# Designing a nanobody against a FaeA/PapI family regulator

A helix glutamate stands out at this site on the target, an Escherichia transcriptional regulator of the FaeA/PapI family. Two arginines of the starting nanobody pair with it, and a largely hydrophobic surface lies alongside. All structures and binding outcomes here are computed predictions, not assay measurements.

Target sequence: MWKEENTGADICERILLWMVHQRFQYGKIFLRIQNIASAMNMTAREVREYLDILLLSGAVGCTPFSPGASELWFITESVSDFICSGRADECDL

Starting nanobody: QVQLQESGGGLVQPGGSLRLSCTASESLNSIVRMGWYRQISGKERELVARILLLANIIDYSDSVKGRFTITRDNTKNTVYLQMNSLKRGDTAVYYCNALTLRGSPLTDIWGQGTQVTVSS

A model of the two together, with the target as the first chain:
């Protein structure tokens, strides 16, 4: 039943794990929402709801809105430190 | 290899309480998510509660909201399920589950299960 229900927490997990993978496998620290949406097979509007949940939880951050600047999303230092404490030999990127 | 050890199951009367424990064989720092599932006899395994440890996000099935609470103790590498106001419909085998960073690819690990029986 769990895998057959797309709960908000399940979607947040998928987004977060994908962002972690981009950071540690490809060195992509900052991610455009369009790329996240494409990876999740969702619209940017849909994925934004879950990014806002992750933002409020402290798992991700977003650059402040500024006219003419791109809004970029990233895993926070607290998450990257958590990953590195569990996988120390993979944090020399 | 990460291994999970459950404990705390048993027989209890309706309205009673039990606390399940699930201890990982290594640090919770290597674990993305932990949770509790249950299998009622003759049914598919269903979610009870989970915690996304990376973000401290908790989810409960509707049938247990307000009665069950999942918590963690990183110093003991343990996740707890406090089950209050137990009903006969909560009778099931309860399984601990973890998604671990150890191993490639990421691996779901399951405990052996613990029986909870709610009966007068």
């Amino acid at each position: 039943m769990w895998k057959e229900e797309n709960t908000g927490a399940d979607i947040c997990e998928r987004i977060l794990l994908w962002m972690v993978h981009q950071r540690f496998q490809y060195g992509k620290i900052f991610l455009r929402i369009q790329n996240i949406a494409s990876a999740m097979n969702m619209t940017a509007r849909e994925v934004r709801e879950y990014l806002d949940i992750l933002l409020l939880s402290g798992a991700v951050g977003c650059t402040p809105f500024s006219p003419g600047a791109s809004e970029l999303w990233f895993i926070t230092e607290s998450v990257s430190d958590f990953i590195c404490s569990g996988r120390a030999d993979e944090c020399d990127l | 290899q990460v291994q999970l050890q459950e404990s705390g199951g048993g027989l209890v009367q309706p309205g009673g309480s039990l606390r399940l424990s699930c201890t990982a064989s290594e640090s919770l720092n290597s674990i993305v998510r932990m949770g509790w599932y249950r299998q009622i006899s003759g049914k598919e395994r269903e979610l009870v509660a989970r915690i996304l440890l990376l973000a401290n996000i908790i989810d409960y099935s509707d049938s247990v909201k307000g009665r069950f609470t999942i918590t963690r103790d990183n110093t003991k590498n343990t996740v707890y399920l406090q089950m209050n106001s137990l009903k006969r419909g909560d009778t099931a085998v309860y399984y601990c589950n973890a998604l671990t960073l150890r191993g490639s690819p990421l691996t779901d690990i399951w405990g052996q299960g613990t029986q909870v029986t709610v009966s007068s």

Numbering is sequential along each chain and follows no antibody scheme. Replacements are always in the binder, and each variant is made from the baseline, the best design so far.

## D59E

Q: Should the D59E variant be considered a downgrade from the baseline?

A: No, it is predicted to be essentially a lateral move. In CDR2, D59 hydrogen-bonds to target T7 and rests against target A9. The longer glutamate keeps both and adds packing against T7, while binder R50 loses its salt bridge to target E13. Either acid seems to suit this spot. The baseline keeps D59.

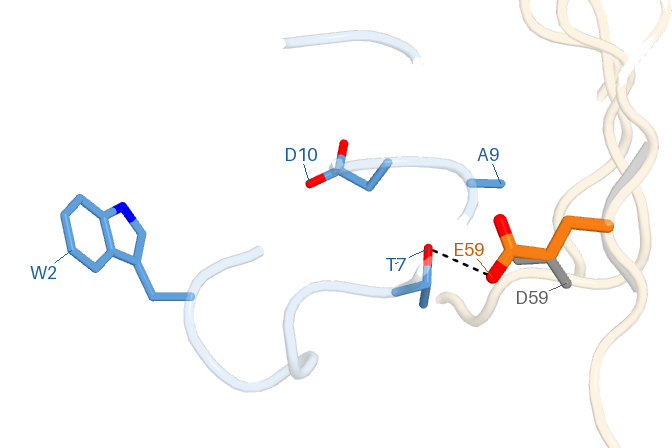
D59E near target W2, T7, A9 and D10, with the old side chain gray, the new one orange and target residues blue. In every panel, a dashed line is a polar contact in that particular model; the text goes by what most predictions agree on, which may be fewer bonds.

## L54I

Q: True or false: L54I would boost the binder's affinity for the target.

A: True, predicted affinity goes up. L54 in CDR2 lies against target L16, F82 and I83. Isoleucine keeps these and also reaches target V79, so its branching probably fits this hydrophobic patch better. Binder L101 and G103 gain backbone hydrogen bonds to target R87, although the salt bridge from binder R50 to target E13 goes. L54I joins the baseline.

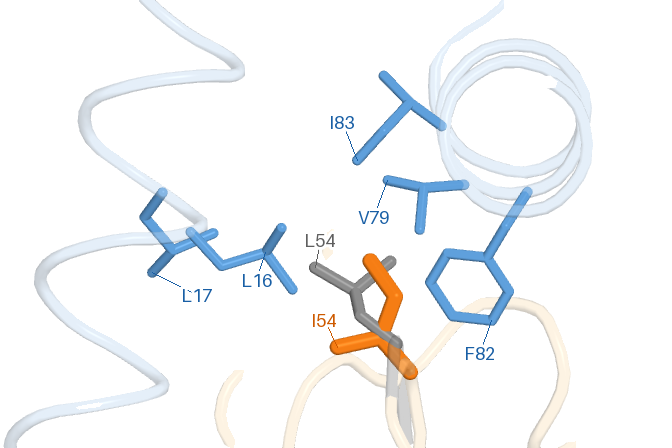
L54I with target L16, L17, V79, F82 and I83.

## L52I

Q: True or false: L52I strengthens binding to the target.

A: False; modelled binding gets weaker. L52 in CDR2 touches target C12 and E13, whereas isoleucine keeps only E13. Binder N29 picks up target F82, but binder R45 leaves target W2. Branching nearer the backbone may cost some reach in this setting. L52 stays.

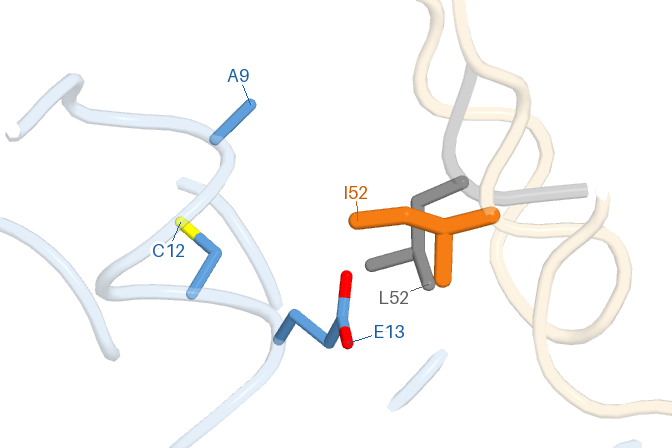
L52I with target A9, C12 and E13.

## S104G

Q: If S104G were adopted, would it be worth keeping for binding purposes?

A: No, predicted binding declines with it. S104 in CDR3 has no lasting contact with the target. Glycine makes a backbone hydrogen bond to target R87, but binder G103 loses its own, and binder I54 slips off target V79. The more flexible loop seems to trade one bond for another at a cost in packing. The baseline is unchanged.

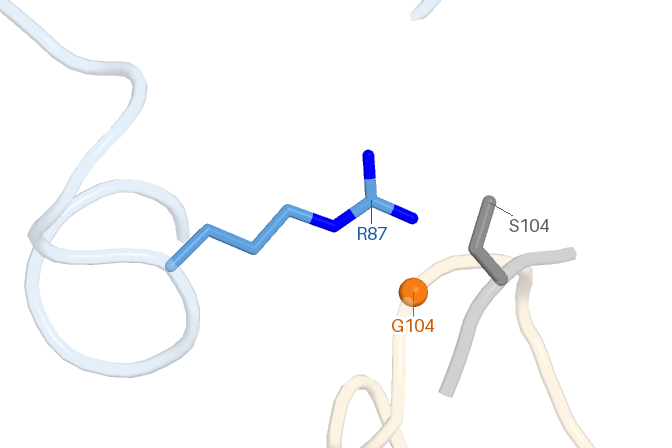
S104G with target R87.

## G103W

Q: Would G103W leave the binder binding the target any differently from the baseline?

A: Yes, it is expected to bind more weakly. The backbone of G103 in CDR3 hydrogen-bonds to target R87, while tryptophan only leans against that arginine. Binder R50 regains its salt bridge to target E13, but binder L52 and I57 lose target C12 and I53, respectively. The bulky ring may disturb how the binder sits. G103 stays.

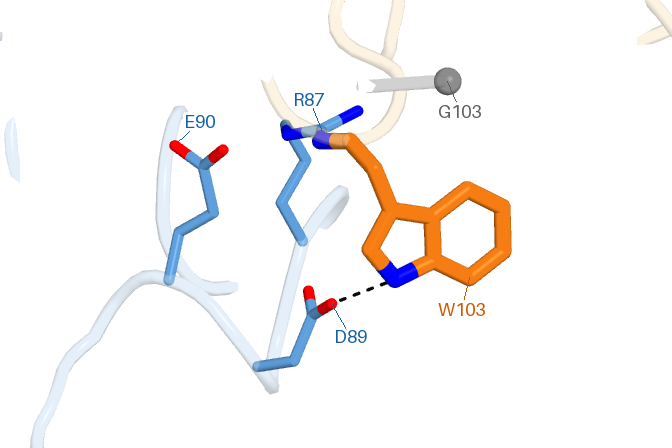
G103W with target R87, D89 and E90.

## I57F

Q: Weaker or stronger: the binder with I57F?

A: Much weaker, by prediction. I57 in CDR2 nestles among target A9, C12, I53 and S57. With phenylalanine, the binder cannot be placed reliably on the target, so there are no new contacts to read. The space is probably too tight for a rigid ring. I57 stays.

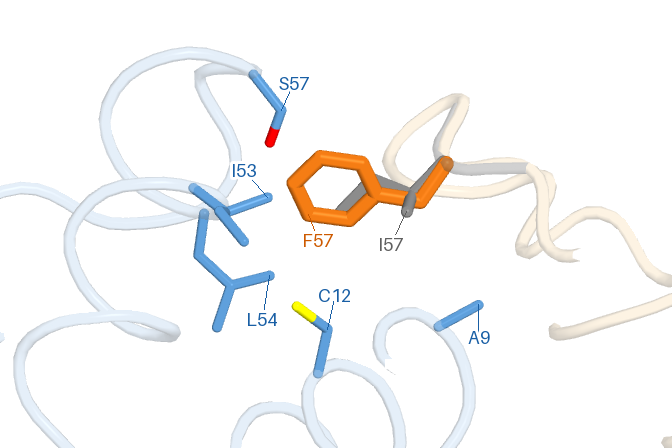
I57F laid onto the earlier design's pose, with target A9, C12, I53, L54 and S57.

## L52I/I58L/L99R/L101Y

Q: Is the L52I/I58L/L99R/L101Y variant a downgrade from the baseline?

A: No, it is a predicted upgrade. In CDR3, L99 only grazes target E13 and L17, whereas arginine forms a salt bridge with E13. Y101 keeps the backbone hydrogen bond to target R87 but gives up the leucine's packing against target F82, I83, G86 and R87. In CDR2, position 52 trades target C12 for A9 while keeping E13, and position 58 loses its faint touch on A9.

Elsewhere, binder R33, R50 and A55 gain polar bonds to target D10, T7 and S57, respectively. Binder I57 loses target A9, and binder G103 loses target R87. The new charge pair is a plausible contributor, but this variant isolates none of the replacements. All four enter the baseline.

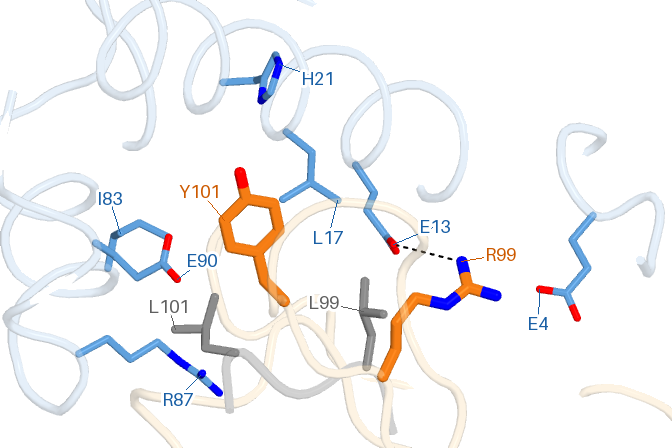
L101Y and L99R with target E4, E13, L17, H21, I83, R87 and E90.

## Y101V

Q: True or false: Y101V would raise affinity for the target.

A: False; computed affinity goes down. Valine preserves this CDR3 position's backbone hydrogen bond to target R87 and even adds packing against it. The contacts do not explain the decline. Y101 stays.

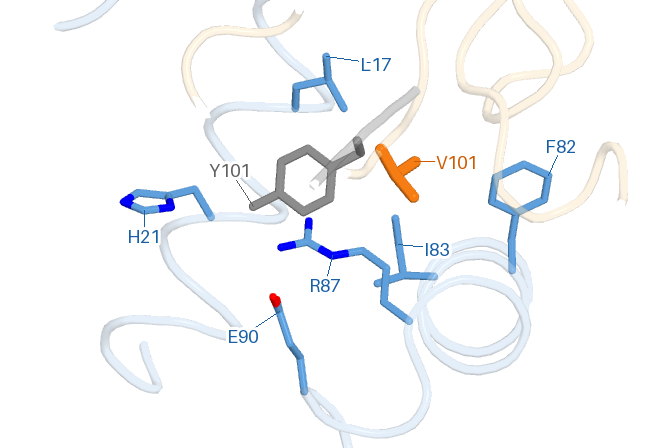
Y101V with target L17, H21, F82, I83, R87 and E90.

## I31T

Q: True or false: I31T strengthens binding.

A: False; predicted binding gets weaker. Both isoleucine and threonine at this CDR1 position merely brush target F82, though binder I52 loses target A9 in the variant. The effect may be indirect, with the larger, nonpolar isoleucine supporting the loop's shape. I31 stays.

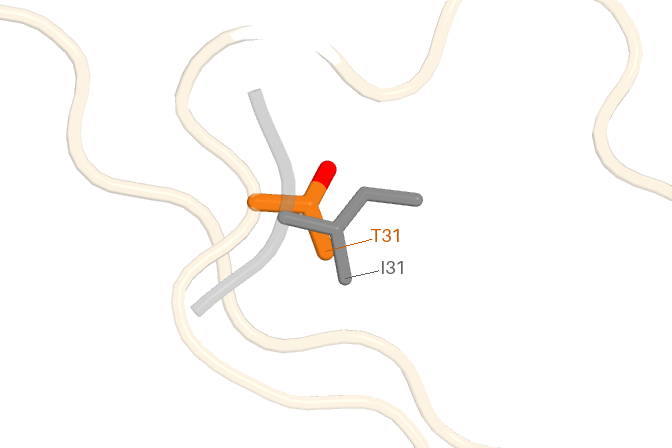
I31T, with no target residue close enough to be drawn.

## V32E/R102Y

Q: Would V32E/R102Y be worth keeping for binding purposes?

A: No, predicted binding declines sharply. V32 in CDR1 sits against target E13 and L17, and R102 in CDR3 just skims target R87. The variant yields no trustworthy arrangement of the complex. A new carboxylate between an acid and a leucine is a likely problem, but the two replacements cannot be separated. Neither is kept.

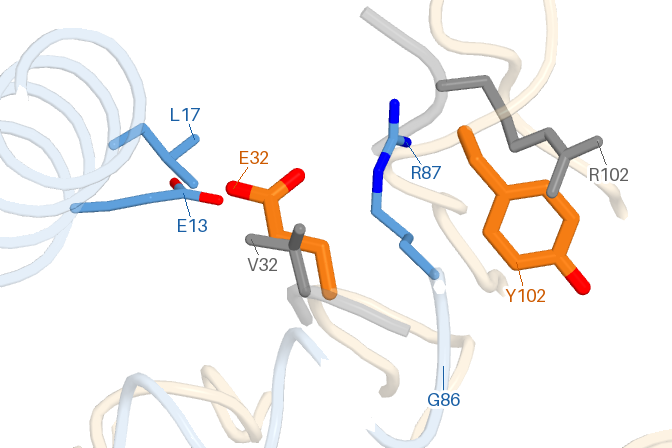
V32E and R102Y with target E13, L17, G86 and R87.

## S30G/I52T

Q: Would S30G/I52T bind any differently from the baseline?

A: Yes, far more weakly in the prediction. In CDR1, the backbone hydrogen bond from position 30 shifts from target R87 to the backbone of target F82. In CDR2, I52 packs against target A9 and E13, while threonine hardly reaches E13.

Binder R33, I57 and Y101 gain some packing, but binder R50 loses target T7 and binder I54 loses target V79. A looser CDR1 and a smaller, more polar residue at 52 could each contribute. The baseline stands.

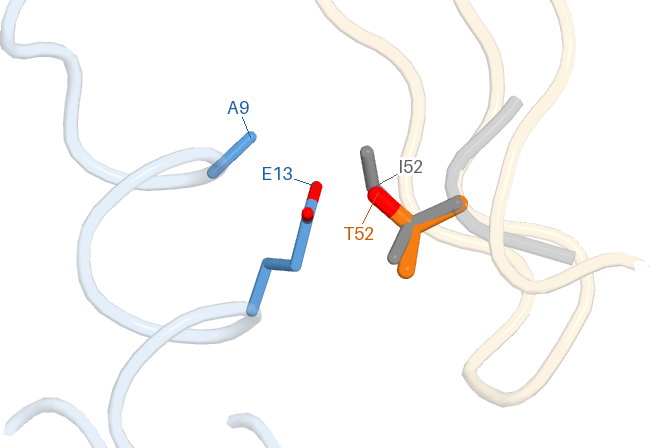
I52T with target A9 and E13.

## I54L/Y101L

Q: Weaker or stronger: the binder with I54L/Y101L?

A: Weaker, as modelled. Both positions return to their starting leucines. L54 keeps target L16, F82 and I83 but misses V79. L101 retains the backbone bond to target R87 and adds packing against I83 and R87. Binder N29 gains a hydrogen bond to target S85, and binder I52 loses target A9. Losing V79 fits the earlier L54I result, though either replacement may matter. Neither is kept.

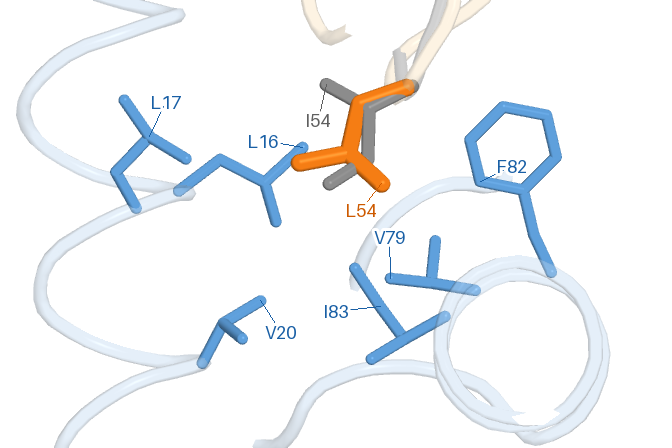
I54L with target L16, L17, V20, V79, F82 and I83.

## S104G/L106T

Q: Should the S104G/L106T variant be considered a downgrade?

A: No, it is computed to be an upgrade. In CDR3, position 104 has no lasting target contact before or after, and T106 only brushes target L17, which L106 rested against. Binder Y101 now meets L17, perhaps using the freed room. Binder N29 bonds to target S85, and binder R33 packs against target E13. Binder V32 loses E13, binder I52 loses target A9, and binder R50 loses a salt bridge to target D10.

S104G alone fared worse on an earlier baseline, so its effect may depend on its surroundings, or L106T may outweigh it. Both are carried forward.

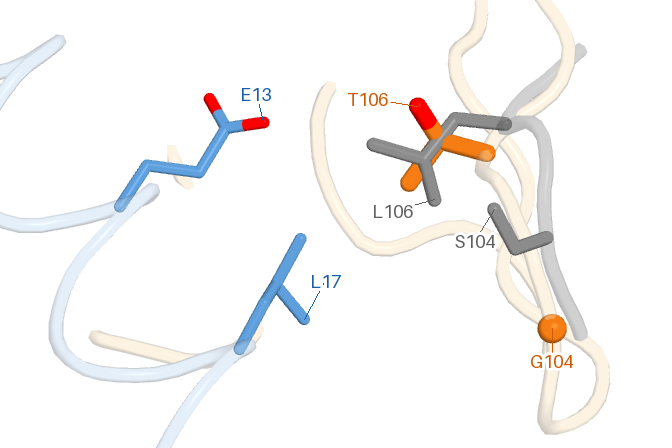
L106T and S104G with target E13 and L17.

## D59M

Q: True or false: D59M would boost affinity.

A: False; predicted affinity falls steeply. Methionine touches target N6 and A9 but loses the aspartate's hydrogen bond to target T7. Binder R50 also loses T7, and it takes over the salt bridge to target D10 from binder R33. Binder I57 gains packing against target S57. Since glutamate was tolerated earlier, this CDR2 position probably needs a good hydrogen-bond acceptor more than a particular length. D59 stays.

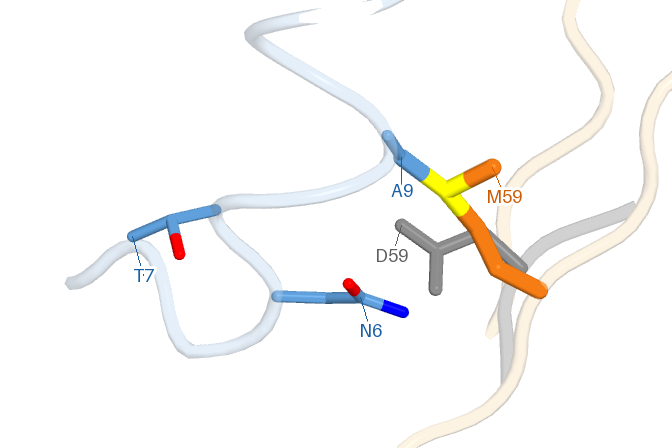
D59M with target N6, T7 and A9.

## R33L

Q: True or false: R33L strengthens binding to the target.

A: False; modelled binding gets much weaker. R33 in CDR1 forms salt bridges with target D10 and E13. Leucine still lies against E13 but cannot pair with either charge. Binder R50 picks up D10, apparently too little to compensate, while binder L53 loses target F82 and binder D59 loses packing against target T7. R33 stays.

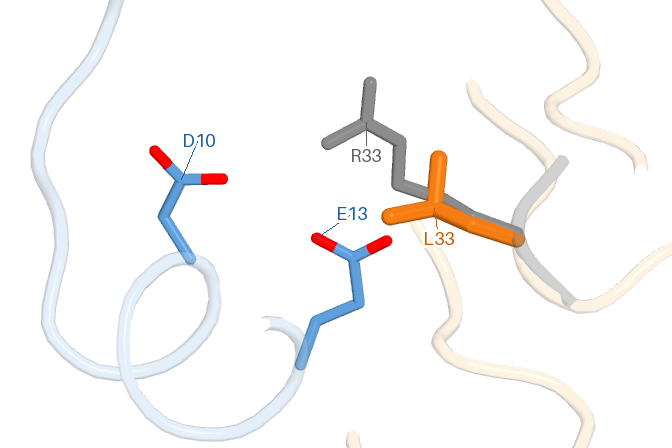
R33L with target D10 and E13.

## P105I

Q: If P105I were adopted, would it be worth keeping?

A: Yes, predicted binding improves with it. Neither residue at this CDR3 position holds a contact with the target. However, binder N29 and S30 gain backbone hydrogen bonds to target R87, and binder R102 forms a salt bridge with target D89. Removing proline's backbone constraint may let the loops settle differently. P105I is carried forward.

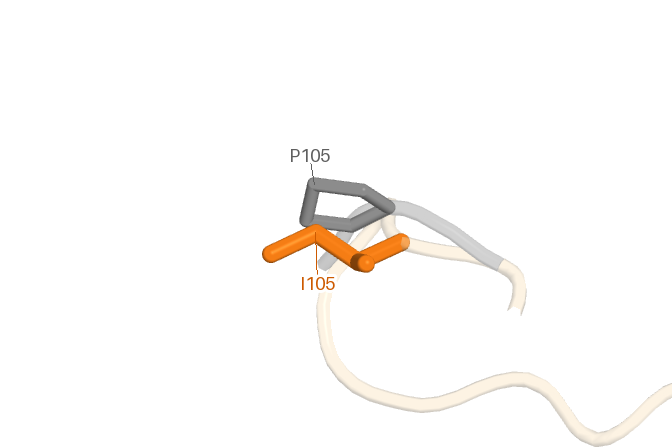
P105I, with no target residue close enough to be drawn.

## The best design

The best design carries L52I/L54I/I58L/L99R/L101Y/S104G/P105I/L106T. It is predicted to bind far better than the start, and its interface is modelled with confidence.

Final sequence: QVQLQESGGGLVQPGGSLRLSCTASESLNSIVRMGWYRQISGKERELVARIILIANILDYSDSVKGRFTITRDNTKNTVYLQMNSLKRGDTAVYYCNARTYRGGITTDIWGQGTQVTVSS

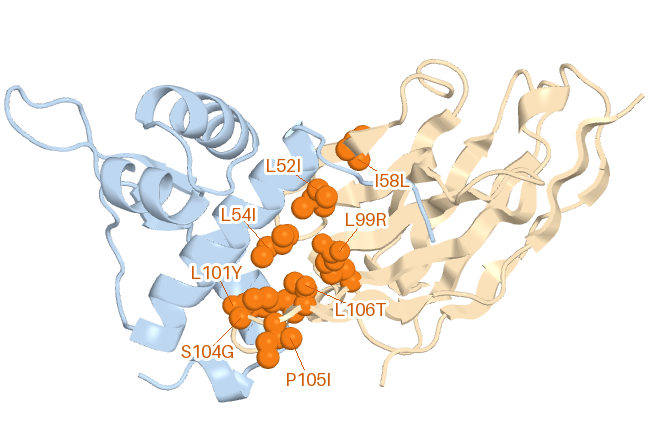
The whole final complex, with the target pale blue, the binder pale orange and side chains that differ from the start as orange spheres.

## What this target wants from a binder

The predictions favor positive charge facing target D10 and E13. Binder R33 has the clearest support, and R99 also pairs with E13, though it was never tested alone. Binder R102 meets the other acidic spot, target D89 and E90.

In CDR2, they favor aliphatic side chains of the right shape: I54 against target L16, V79, F82 and I83, and I57 among target A9, C12 and S57. Position 59 does best with an acid that hydrogen-bonds to target T7.

Binder Y101, preferred to valine, ends up against target L17, V20 and I83, with binder V32 also on L17. The backbones of binder N29, S30 and Y101 hold target R87. Positions with little direct contact matter too, with isoleucine favored at both 31 and 105.

The predictions argue against aromatic bulk at 57 or 103, and against hydrophobic replacements for R33 or D59. An acid at 32 and threonine at 52 are also suspect, although each was tried only alongside another replacement.